Scientist: What surface of the target does the binder cover?

Colleague: A mostly helical face of the N-terminal domain of GspE, a type II secretion protein from Spirochaetota. It includes a short loop and mixes charged side chains with hydrophobic ones. Every structure and every effect on binding discussed here is computed rather than measured.

Scientist: The target sequence is: MKKKPAASRIGETLVRIGAMTEAQVKEVLYIQREKYNFEKMFGEIALELQLVDQETIEKILSGAYASPPGSP

The starting antibody Fv is: VH: EVQLVESGGGLVQPGRSLRLSCAASGFTISDFEMHWVRQVPGKGLEWVSGITRLVGVTGYVKSVKGRFTISRDNAKNSLYLQMNSLRAEDTALYYCVKVEYLDGGKSYFDSWGQGTLVTVSS VL: DIQMTQSPSTLSASVGDRVTITCRASQSISSNLAWYQQKPGKAPKFLIYKASNLARGTPSRFSGSGDGTEFSLTISSLQPDDFATYYCLEYYSPLWTFGQGTKVEIK

Predicted starting complex, target first:
């Protein structure tokens, strides 16, 4: 089973837990591409825009919101 | 032709409120990142606030956060800065600035208005 | 959070001189630095973006260099039209920071 890139999973997770909307994730991805050429991480941009707090990002990176393997 | 015209400045007492407007023409304001930048007469430039394109995520310099609100009205193609609880140190010429990035940030373009003067004095 | 330190504060020069202005960032801003020129009573004029690219209409005597934390603006042969105040801007952060400015005045 191949894993998705970490940036893609962070955005999907943030929407799933209600921390960001799909529109906000799309805008951060746009900024990451068009302003930063992917040289700045999704989480860093989202934090600087105050869309998410540091504690939430740290929990995601530690796997606190990971989906269980084999879930339906 | 791209134009940005600021208005709404004036003389106001400390503690009062003022709303600045920036009328945009020649482009759709929601397609671009927009900013307010101020300059105390005889002093340097200071960034005040910004709003991202499409969704409109906002940011503020610490000295104005909680007192100032940046917003836009797409129907009027205008940017606003609502300034509450004004202080003497908010006295400045306020500029409206349009920004665009292209090609992964290899290109950057801006346009500035002429500015509108805010004087906060007893 | 990013601090921009611009030097010198004032620079006296003659027409024809080569002048260099520097700007230092407190942390890496990649190459996301712009330079502006401002004359009294006028809005700032955009000169250089992405540290080294001349904006449309910027005379070729202007050049920019730098990456990371140290940047410079050079005017190869100063002209009468170039006496002005110059500002750097980091736009790496969504929360922009300007340098304090450098006034270039006639000697």
């Amino acid at each position: 089973m191949k894993k998705k890139p970490a940036a893609s999973r962070i955005g999907e997770t943030l929407v799933r837990i209600g921390a960001m909307t799909e529109a906000q994730v799309k805008e951060v991805l746009y900024i990451q591409r068009e302003k930063y050429n992917f040289e700045k991480m999704f989480g860093e941009i989202a934090l600087e825009l105050q869309l998410v707090d540091q504690e939430t990002i740290e929990k995601i990176l530690s796997g606190a919101y990971a989906s269980p393997p084999g879930s339906p | 032709e791209v134009q940005l015209v600021e208005s709404g400045g004036g003389l106001v007492q400390p503690g009062r409120s003022l709303r600045l407007s920036c009328a945009a023409s020649g482009f759709t304001i929601s397609d671009f990142e927009m900013h307010w930048v101020r300059q105390v007469p005889g002093k340097g430039l200071e960034w005040v606030s910004g709003i991202t394109r499409l969704v409109g995520v906002t940011g503020y310099v610490k000295s104005v956060k909680g007192r100032f609100t940046i917003s836009r009205d797409n129907a009027k193609n205008s940017l606003y800065l609502q300034m509450n609880s004004l202080r003497a140190e908010d006295t400045a010429l306020y500029y409206c600035v349009k920004v665009e990035y292209l090609d992964g940030g290899k290109s950057y373009f801006d346009s500035w208005g002429q500015g509108t003067l805010v004087t906060v004095s007893s | 959070d990013i601090q921009m330190t611009q030097s010198p504060s004032t620079l006296s020069a003659s027409v024809g001189d080569r002048v260099t202005i520097t700007c230092r960032a407190s942390q890496s801003i990649s190459s996301n630095l712009a330079w502006y020129q401002q004359k009294p009573g006028k809005a700032p004029k955009f000169l250089i973006y992405k540290a080294s690219n001349l904006a449309r209409g910027t005379p070729s005597r202007f050049s920019g260099s730098g990456d990371g934390t140290e940047f410079s603006l050079t005017i190869s042969s100063l002209q009468p039209d170039d006496f002005a105040t110059y500002y750097c801007l980091e736009y790496y952060s969504p929360l922009w920071t300007f340098g304090q400015g450098t006034k270039v005045e006639i000697k």

How do the two fit together?

Colleague: Numbering runs sequentially along each chain. Binder residues carry VH or VL, and unlabelled residues are the target's. CDR-H2 lies against A23, Q24, E27, Y30, L49 and L51, while CDR-H3 meets E34 and K35. CDR-L3 reaches K35, Y36, K40, E48 and L49. This design is our initial baseline.

Scientist: The first round is VL Y91→V, in CDR-L3, where the tyrosine's backbone hydrogen-bonds to K35. What happens?

Colleague: It is predicted to be neutral, so the baseline stays. Valine keeps the backbone bond and also rests against K35. Next door, VL Y92 gains a hydrogen bond to E44 but loses its packing with Y36. A main-chain bond needs no particular side chain, which may explain the tolerance.

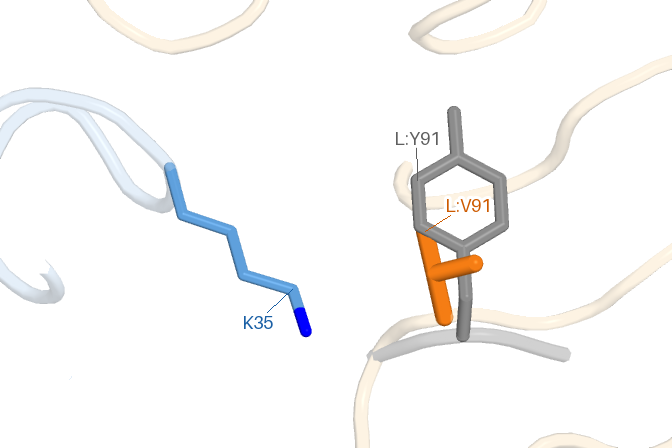
VL Y91→V is shown beside K35, with the old side chain gray, the new one orange and the target's residues blue. These views use one predicted model apiece and draw its polar contacts as dashes; the text counts only contacts that most of the models share.

Scientist: VH Y101, in CDR-H3, lies against K35. What about VH Y101→N?

Colleague: That design is expected to be a weaker binder and is dropped. Its position on the target is too uncertain for new contacts to be read. An aromatic ring can cover the hydrocarbon stem of a lysine, and a short polar amide probably cannot replace that surface.

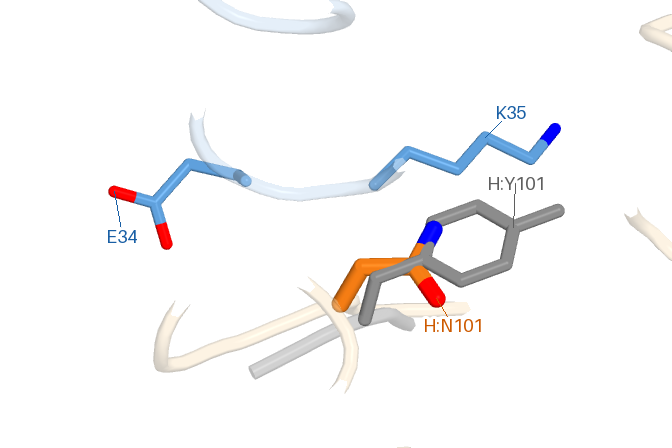
VH Y101→N is shown with E34 and K35.

Scientist: And VH Y101→D, which puts an acid in place of that same ring against K35?

Colleague: The predicted effect is strongly negative, again without a reliable placement, so tyrosine stays. You might hope for a salt bridge to K35, but E34 is also close. Both replacements give up the ring, and aspartate may add repulsion from E34.

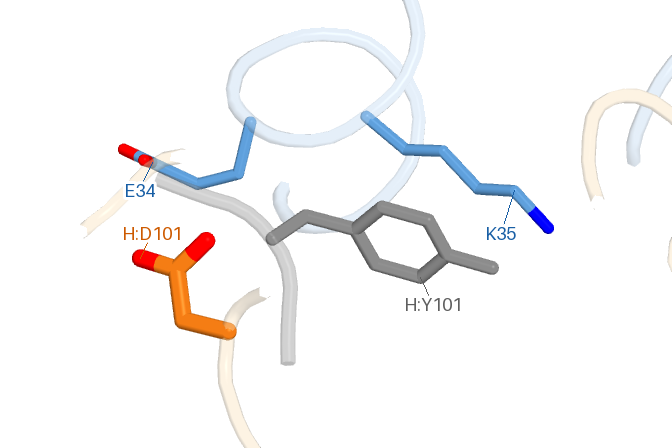
VH Y101→D is shown with E34 and K35.

Scientist: In CDR-H2, VH T52 hydrogen-bonds to E27. How does VH T52→K fare?

Colleague: The modelled interaction gets much weaker, and we keep threonine. No trustworthy arrangement of the complex emerges, so any reason is tentative. Although E27 offers an opposite charge, I31, L49 and K35 are nearby too, and that setting may be poor for a long, positive side chain.

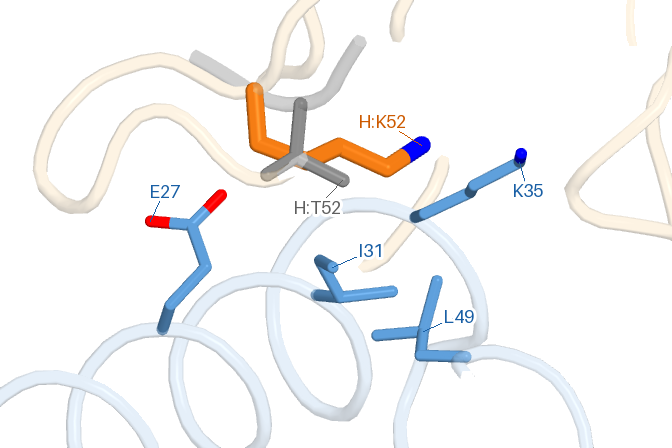
VH T52→K is shown with E27, I31, K35 and L49.

Scientist: VL Y92 meets Y36 and K40 through both packing and backbone hydrogen bonds. What does VL Y92→A do?

Colleague: It is computed to be unfavorable and is not kept. The backbone bonds survive, but the packing disappears, and VL P94 loses its contact with E48. VH G104 gains a main-chain bond with R33, apparently too little to compensate. This suggests that the ring at VL 92 contributes in its own right.

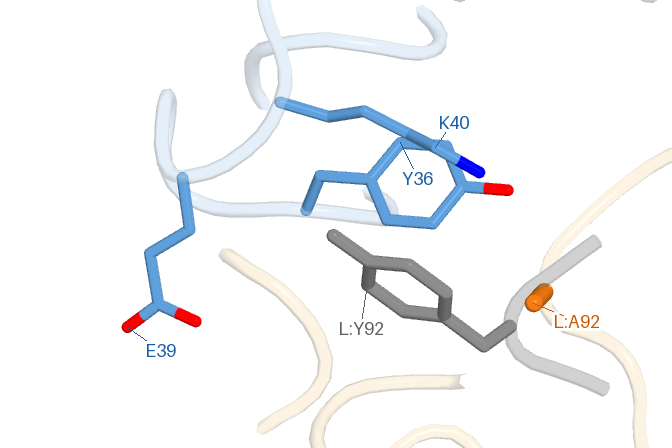
VL Y92→A is shown with Y36, E39 and K40.

Scientist: Over in CDR-L1, VL N32 only grazes K35 and Y36. What comes of VL N32→Y?

Colleague: This design is expected to be a stronger binder and becomes the baseline. The tyrosine packs against Y36 and hydrogen-bonds to E39 and to the backbones of K35 and Y36. It probably spans a gap that asparagine leaves open, bringing both a flat surface and a hydroxyl to the target.

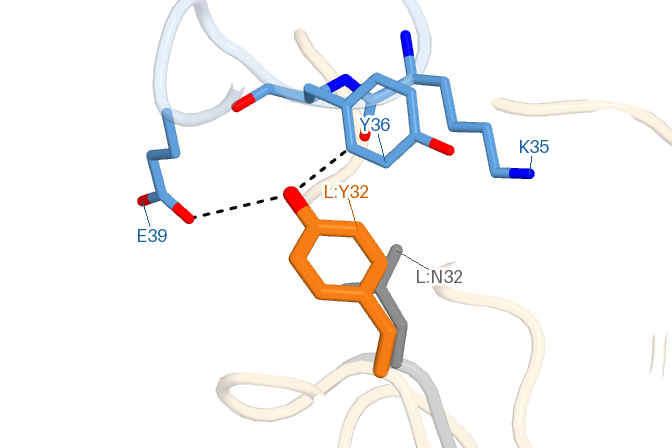
VL N32→Y is shown with K35, Y36 and E39.

Scientist: Now take VH G104→Q/G105→K, in CDR-H3. The first glycine brushes the stretch from R33 to N37, and the second has a main-chain bond with E34.

Colleague: Together they are predicted to be neutral, and the glycines stay. Neither new residue holds a lasting contact with the target. VL K50 gains a salt bridge with E39, while VL Y32 loses its bond to the K35 backbone. Gains and losses may cancel, though the two substitutions cannot be judged separately.

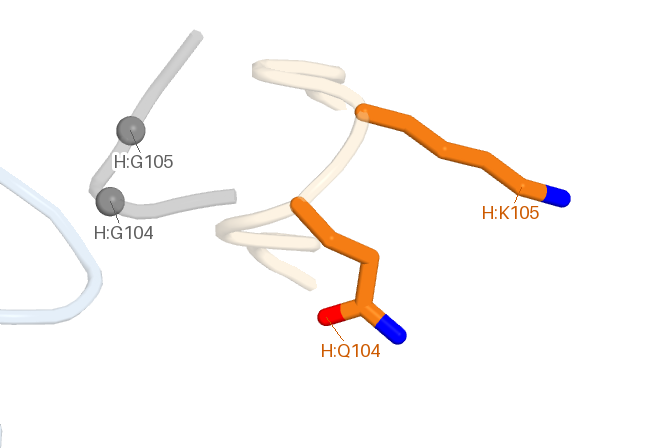
VH G104→Q/G105→K is shown with the old binder laid onto the new pose and no target residue near enough to draw.

Scientist: VL P94 sits against E48 and L49. Does VL P94→I change anything?

Colleague: The modelled interaction is about as strong as before, so proline remains. Isoleucine preserves the packing and adds a backbone hydrogen bond to E48; unlike proline, it has an amide hydrogen to donate. VH D103 and VH G104 gain backbone bonds with E34. However, VH D103 also comes close to the like charge of E34, and VL Y32 loses its bond to K35, which may offset the gains.

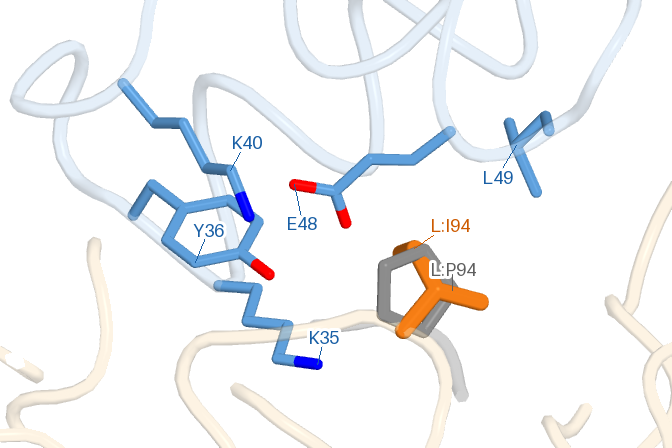
VL P94→I is shown with K35, Y36, K40, E48 and L49.

Scientist: In this baseline, VH T52 both hydrogen-bonds to E27 and packs against it. What about VH T52→L?

Colleague: It is computed to make little difference and is not carried forward. Leucine contacts I31 and L49 instead. VH R53 trades a hydrogen bond to Y30 for packing and a salt bridge with E27, and VH L54 loses its hold on E27. The threonine's bond therefore looks replaceable, and lysine's trouble here may owe more to its charge or length.

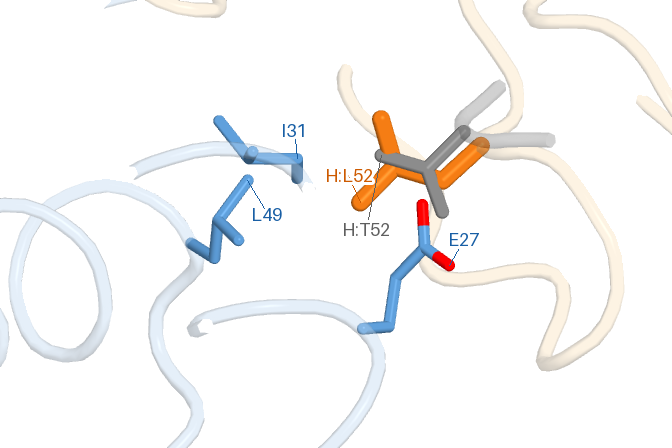
VH T52→L is shown with E27, I31 and L49.

Scientist: This round pairs VH L54→F/VL Y32→N. The leucine, in CDR-H2, packs against E27 and Y30 and has a backbone bond to E27. The tyrosine engages K35, Y36 and E39.

Colleague: The pair is predicted to be deleterious, and the baseline holds. Phenylalanine only skims A23 and E27, and asparagine hardly reaches K35 and Y36. VH R53 gains a salt bridge with E27, but VH T52 loses its contacts there. Undoing the earlier gain at VL 32 could account for the decline, so we cannot blame phenylalanine on this evidence.

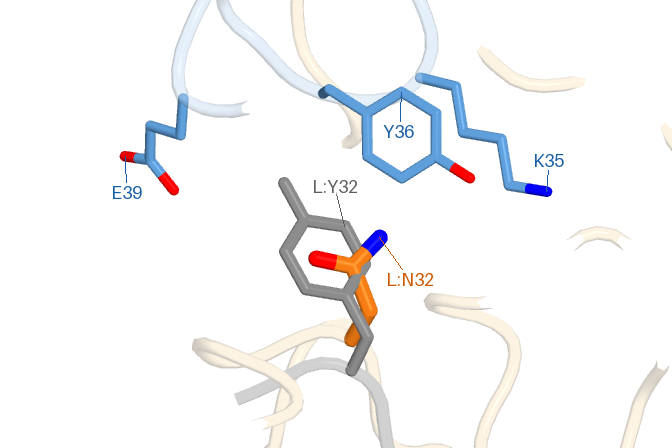
VL Y32→N is shown with K35, Y36 and E39.

Scientist: VH V57, also in CDR-H2, rests on L49 and L51. What is the effect of VH V57→A?

Colleague: The predicted effect is positive, and this is the new baseline. Alanine still touches both leucines. VH T52 shifts its contact from E27 to L49, while VH R53 gives up its bond to Y30 and gains packing and a salt bridge with E27. The smaller side chain may let the loop settle more comfortably. That salt bridge also appears in rounds without a predicted gain, so it is unlikely to be the whole explanation.

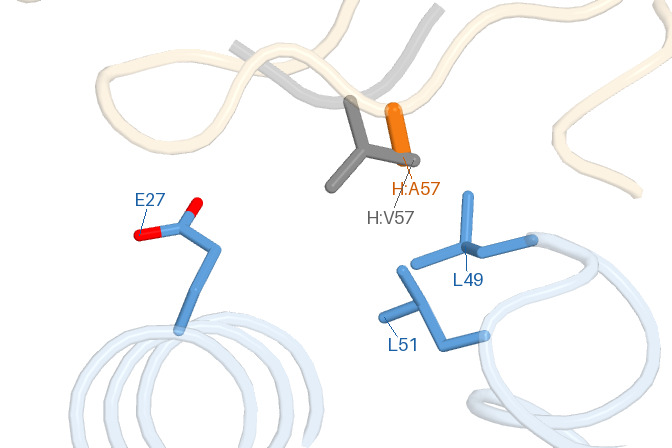
VH V57→A is shown with E27, L49 and L51.

Scientist: VL W96, in CDR-L3, has no persistent contact with the target. How does VL W96→E turn out?

Colleague: The modelled interaction gets weaker, so tryptophan stays. Glutamate makes only a glancing contact with K35, and VH Y101 adds packing against E34. Those contacts do not explain the loss. This part of CDR-L3 commonly lies between VH and VL, so the tryptophan may support the shape of the binding site.

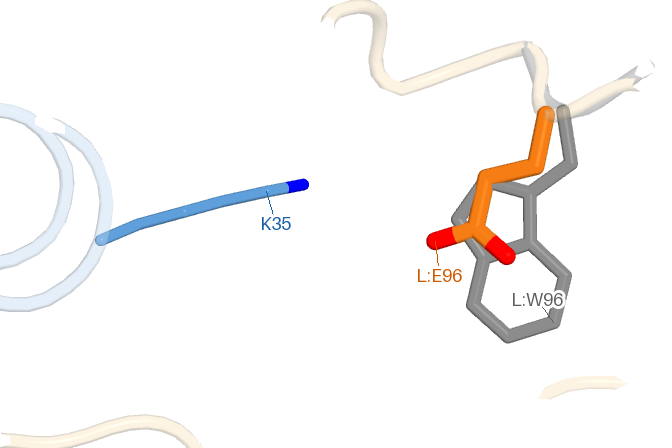
VL W96→E is shown with K35.

Scientist: What about VH L54→I/VL P94→F? The leucine now has only marginal contact with E27, and the proline still lies against E48 and L49.

Colleague: The combination is computed to be favorable, and both substitutions enter the baseline. Isoleucine remains at the fringe of E27. Phenylalanine packs against E48 and L49 and makes a backbone bond to E48, and VL S93 gains a hydrogen bond to E48 too. The new contacts point toward CDR-L3, but neither substitution is tested alone. Since isoleucine at VL 94 makes the same backbone bond with no predicted gain, that bond is probably insufficient by itself.

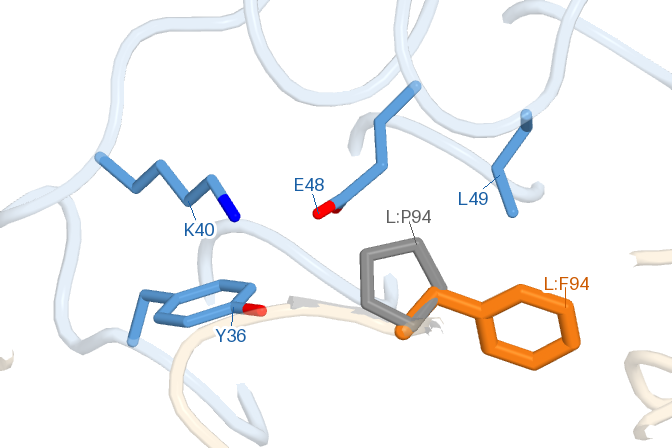
VL P94→F is shown with Y36, K40, E48 and L49.

Scientist: Consider VH R53→Q/VL S93→A. The arginine packs against E27 and Y30 and forms a salt bridge with E27, and the serine hydrogen-bonds to E48.

Colleague: The predicted effect is negligible, leaving the baseline as it is. Glutamine stays against Y30 and bonds to E27 through its backbone, while alanine touches the target only lightly. VH T52 and VH I54 pick up hydrogen bonds to E27. That glutamate seems able to switch partners, which may cushion the loss of the salt bridge.

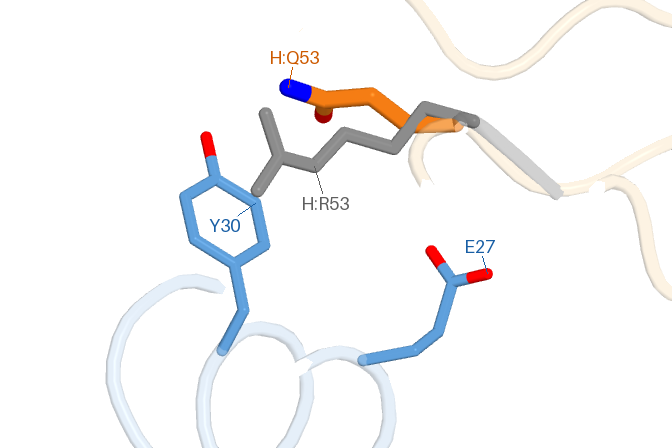
VH R53→Q is shown with E27 and Y30.

Scientist: VH G105 has its main-chain bond with E34. What follows from VH G105→D?

Colleague: It is predicted to be neutral, and glycine is retained. Aspartate finds no stable partner, and VH G104 also loses its bond with E34. VH T52 takes over E27 from VH R53, and VH I54 gains contact with K26. As in the earlier round with these glycines, their bonding to E34 appears dispensable.

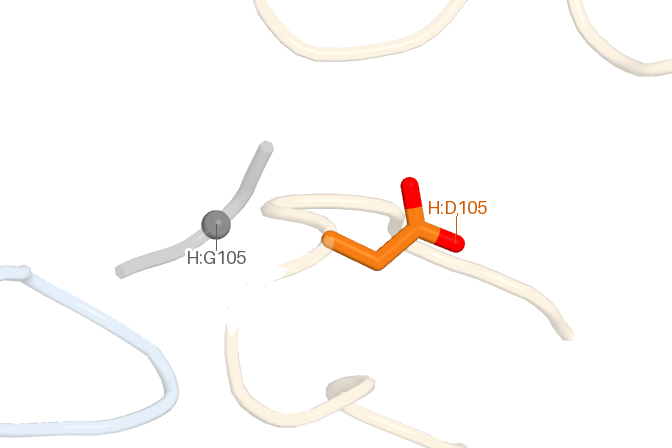
VH G105→D is shown with the old binder laid onto the new pose and no target residue near enough to draw.

Scientist: VL F94 lies against E48 and L49, with its backbone bonded to E48. And VL F94→K?

Colleague: That design is expected to be a much weaker binder, so phenylalanine stays. Despite the nearby acid, lysine makes no lasting contact. VL S93 loses its bond to E48, VH T52 comes off L49, and VH V55 comes off A23. Proline, isoleucine and phenylalanine all pack here, suggesting that the site needs a nonpolar surface more than a complementary charge.

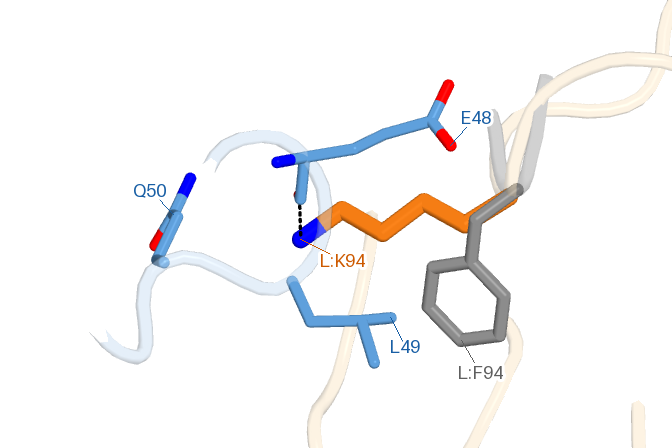
VL F94→K is shown with E48, L49 and Q50.

Scientist: Which design is best overall?

Colleague: The one carrying VH L54→I/V57→A and VL N32→Y/P94→F. It is expected to be a much stronger binder than the starting design, and its interface is modelled with confidence.

Its sequence is: VH: EVQLVESGGGLVQPGRSLRLSCAASGFTISDFEMHWVRQVPGKGLEWVSGITRIVGATGYVKSVKGRFTISRDNAKNSLYLQMNSLRAEDTALYYCVKVEYLDGGKSYFDSWGQGTLVTVSS VL: DIQMTQSPSTLSASVGDRVTITCRASQSISSYLAWYQQKPGKAPKFLIYKASNLARGTPSRFSGSGDGTEFSLTISSLQPDDFATYYCLEYYSFLWTFGQGTKVEIK

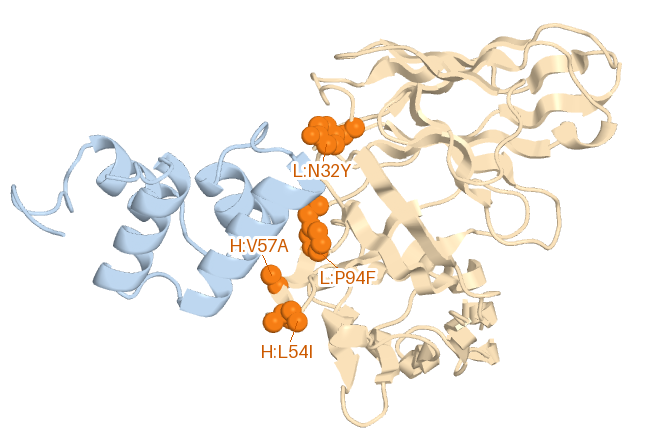
The whole final complex is shown with the target pale blue, the binder pale orange and the side chains that differ from the start as orange spheres.

Scientist: So what does this target want from a binder?

Colleague: The predictions favor aromatic rings around K35, Y36 and the adjoining loop: tyrosine at VH 101 against K35, at VL 92 against Y36 and K40, and at VL 32 reaching Y36 and E39. Over E48 and L49, they favor a nonpolar residue at VL 94, with phenylalanine in the best design. Against L49 and L51, a small alanine at VH 57 is preferred to valine. VH V55 covers A23, Q24 and E27, though no substitution tests it.

There is more latitude at VL 91, at VH 104 and 105, and in which residue bonds to E27. The predictions argue against shrinking the three tyrosines, or adding a charge just because an opposite one is nearby. In particular, they disfavor lysine at VH 52 or VL 94, aspartate at VH 101, and glutamate in place of VL W96.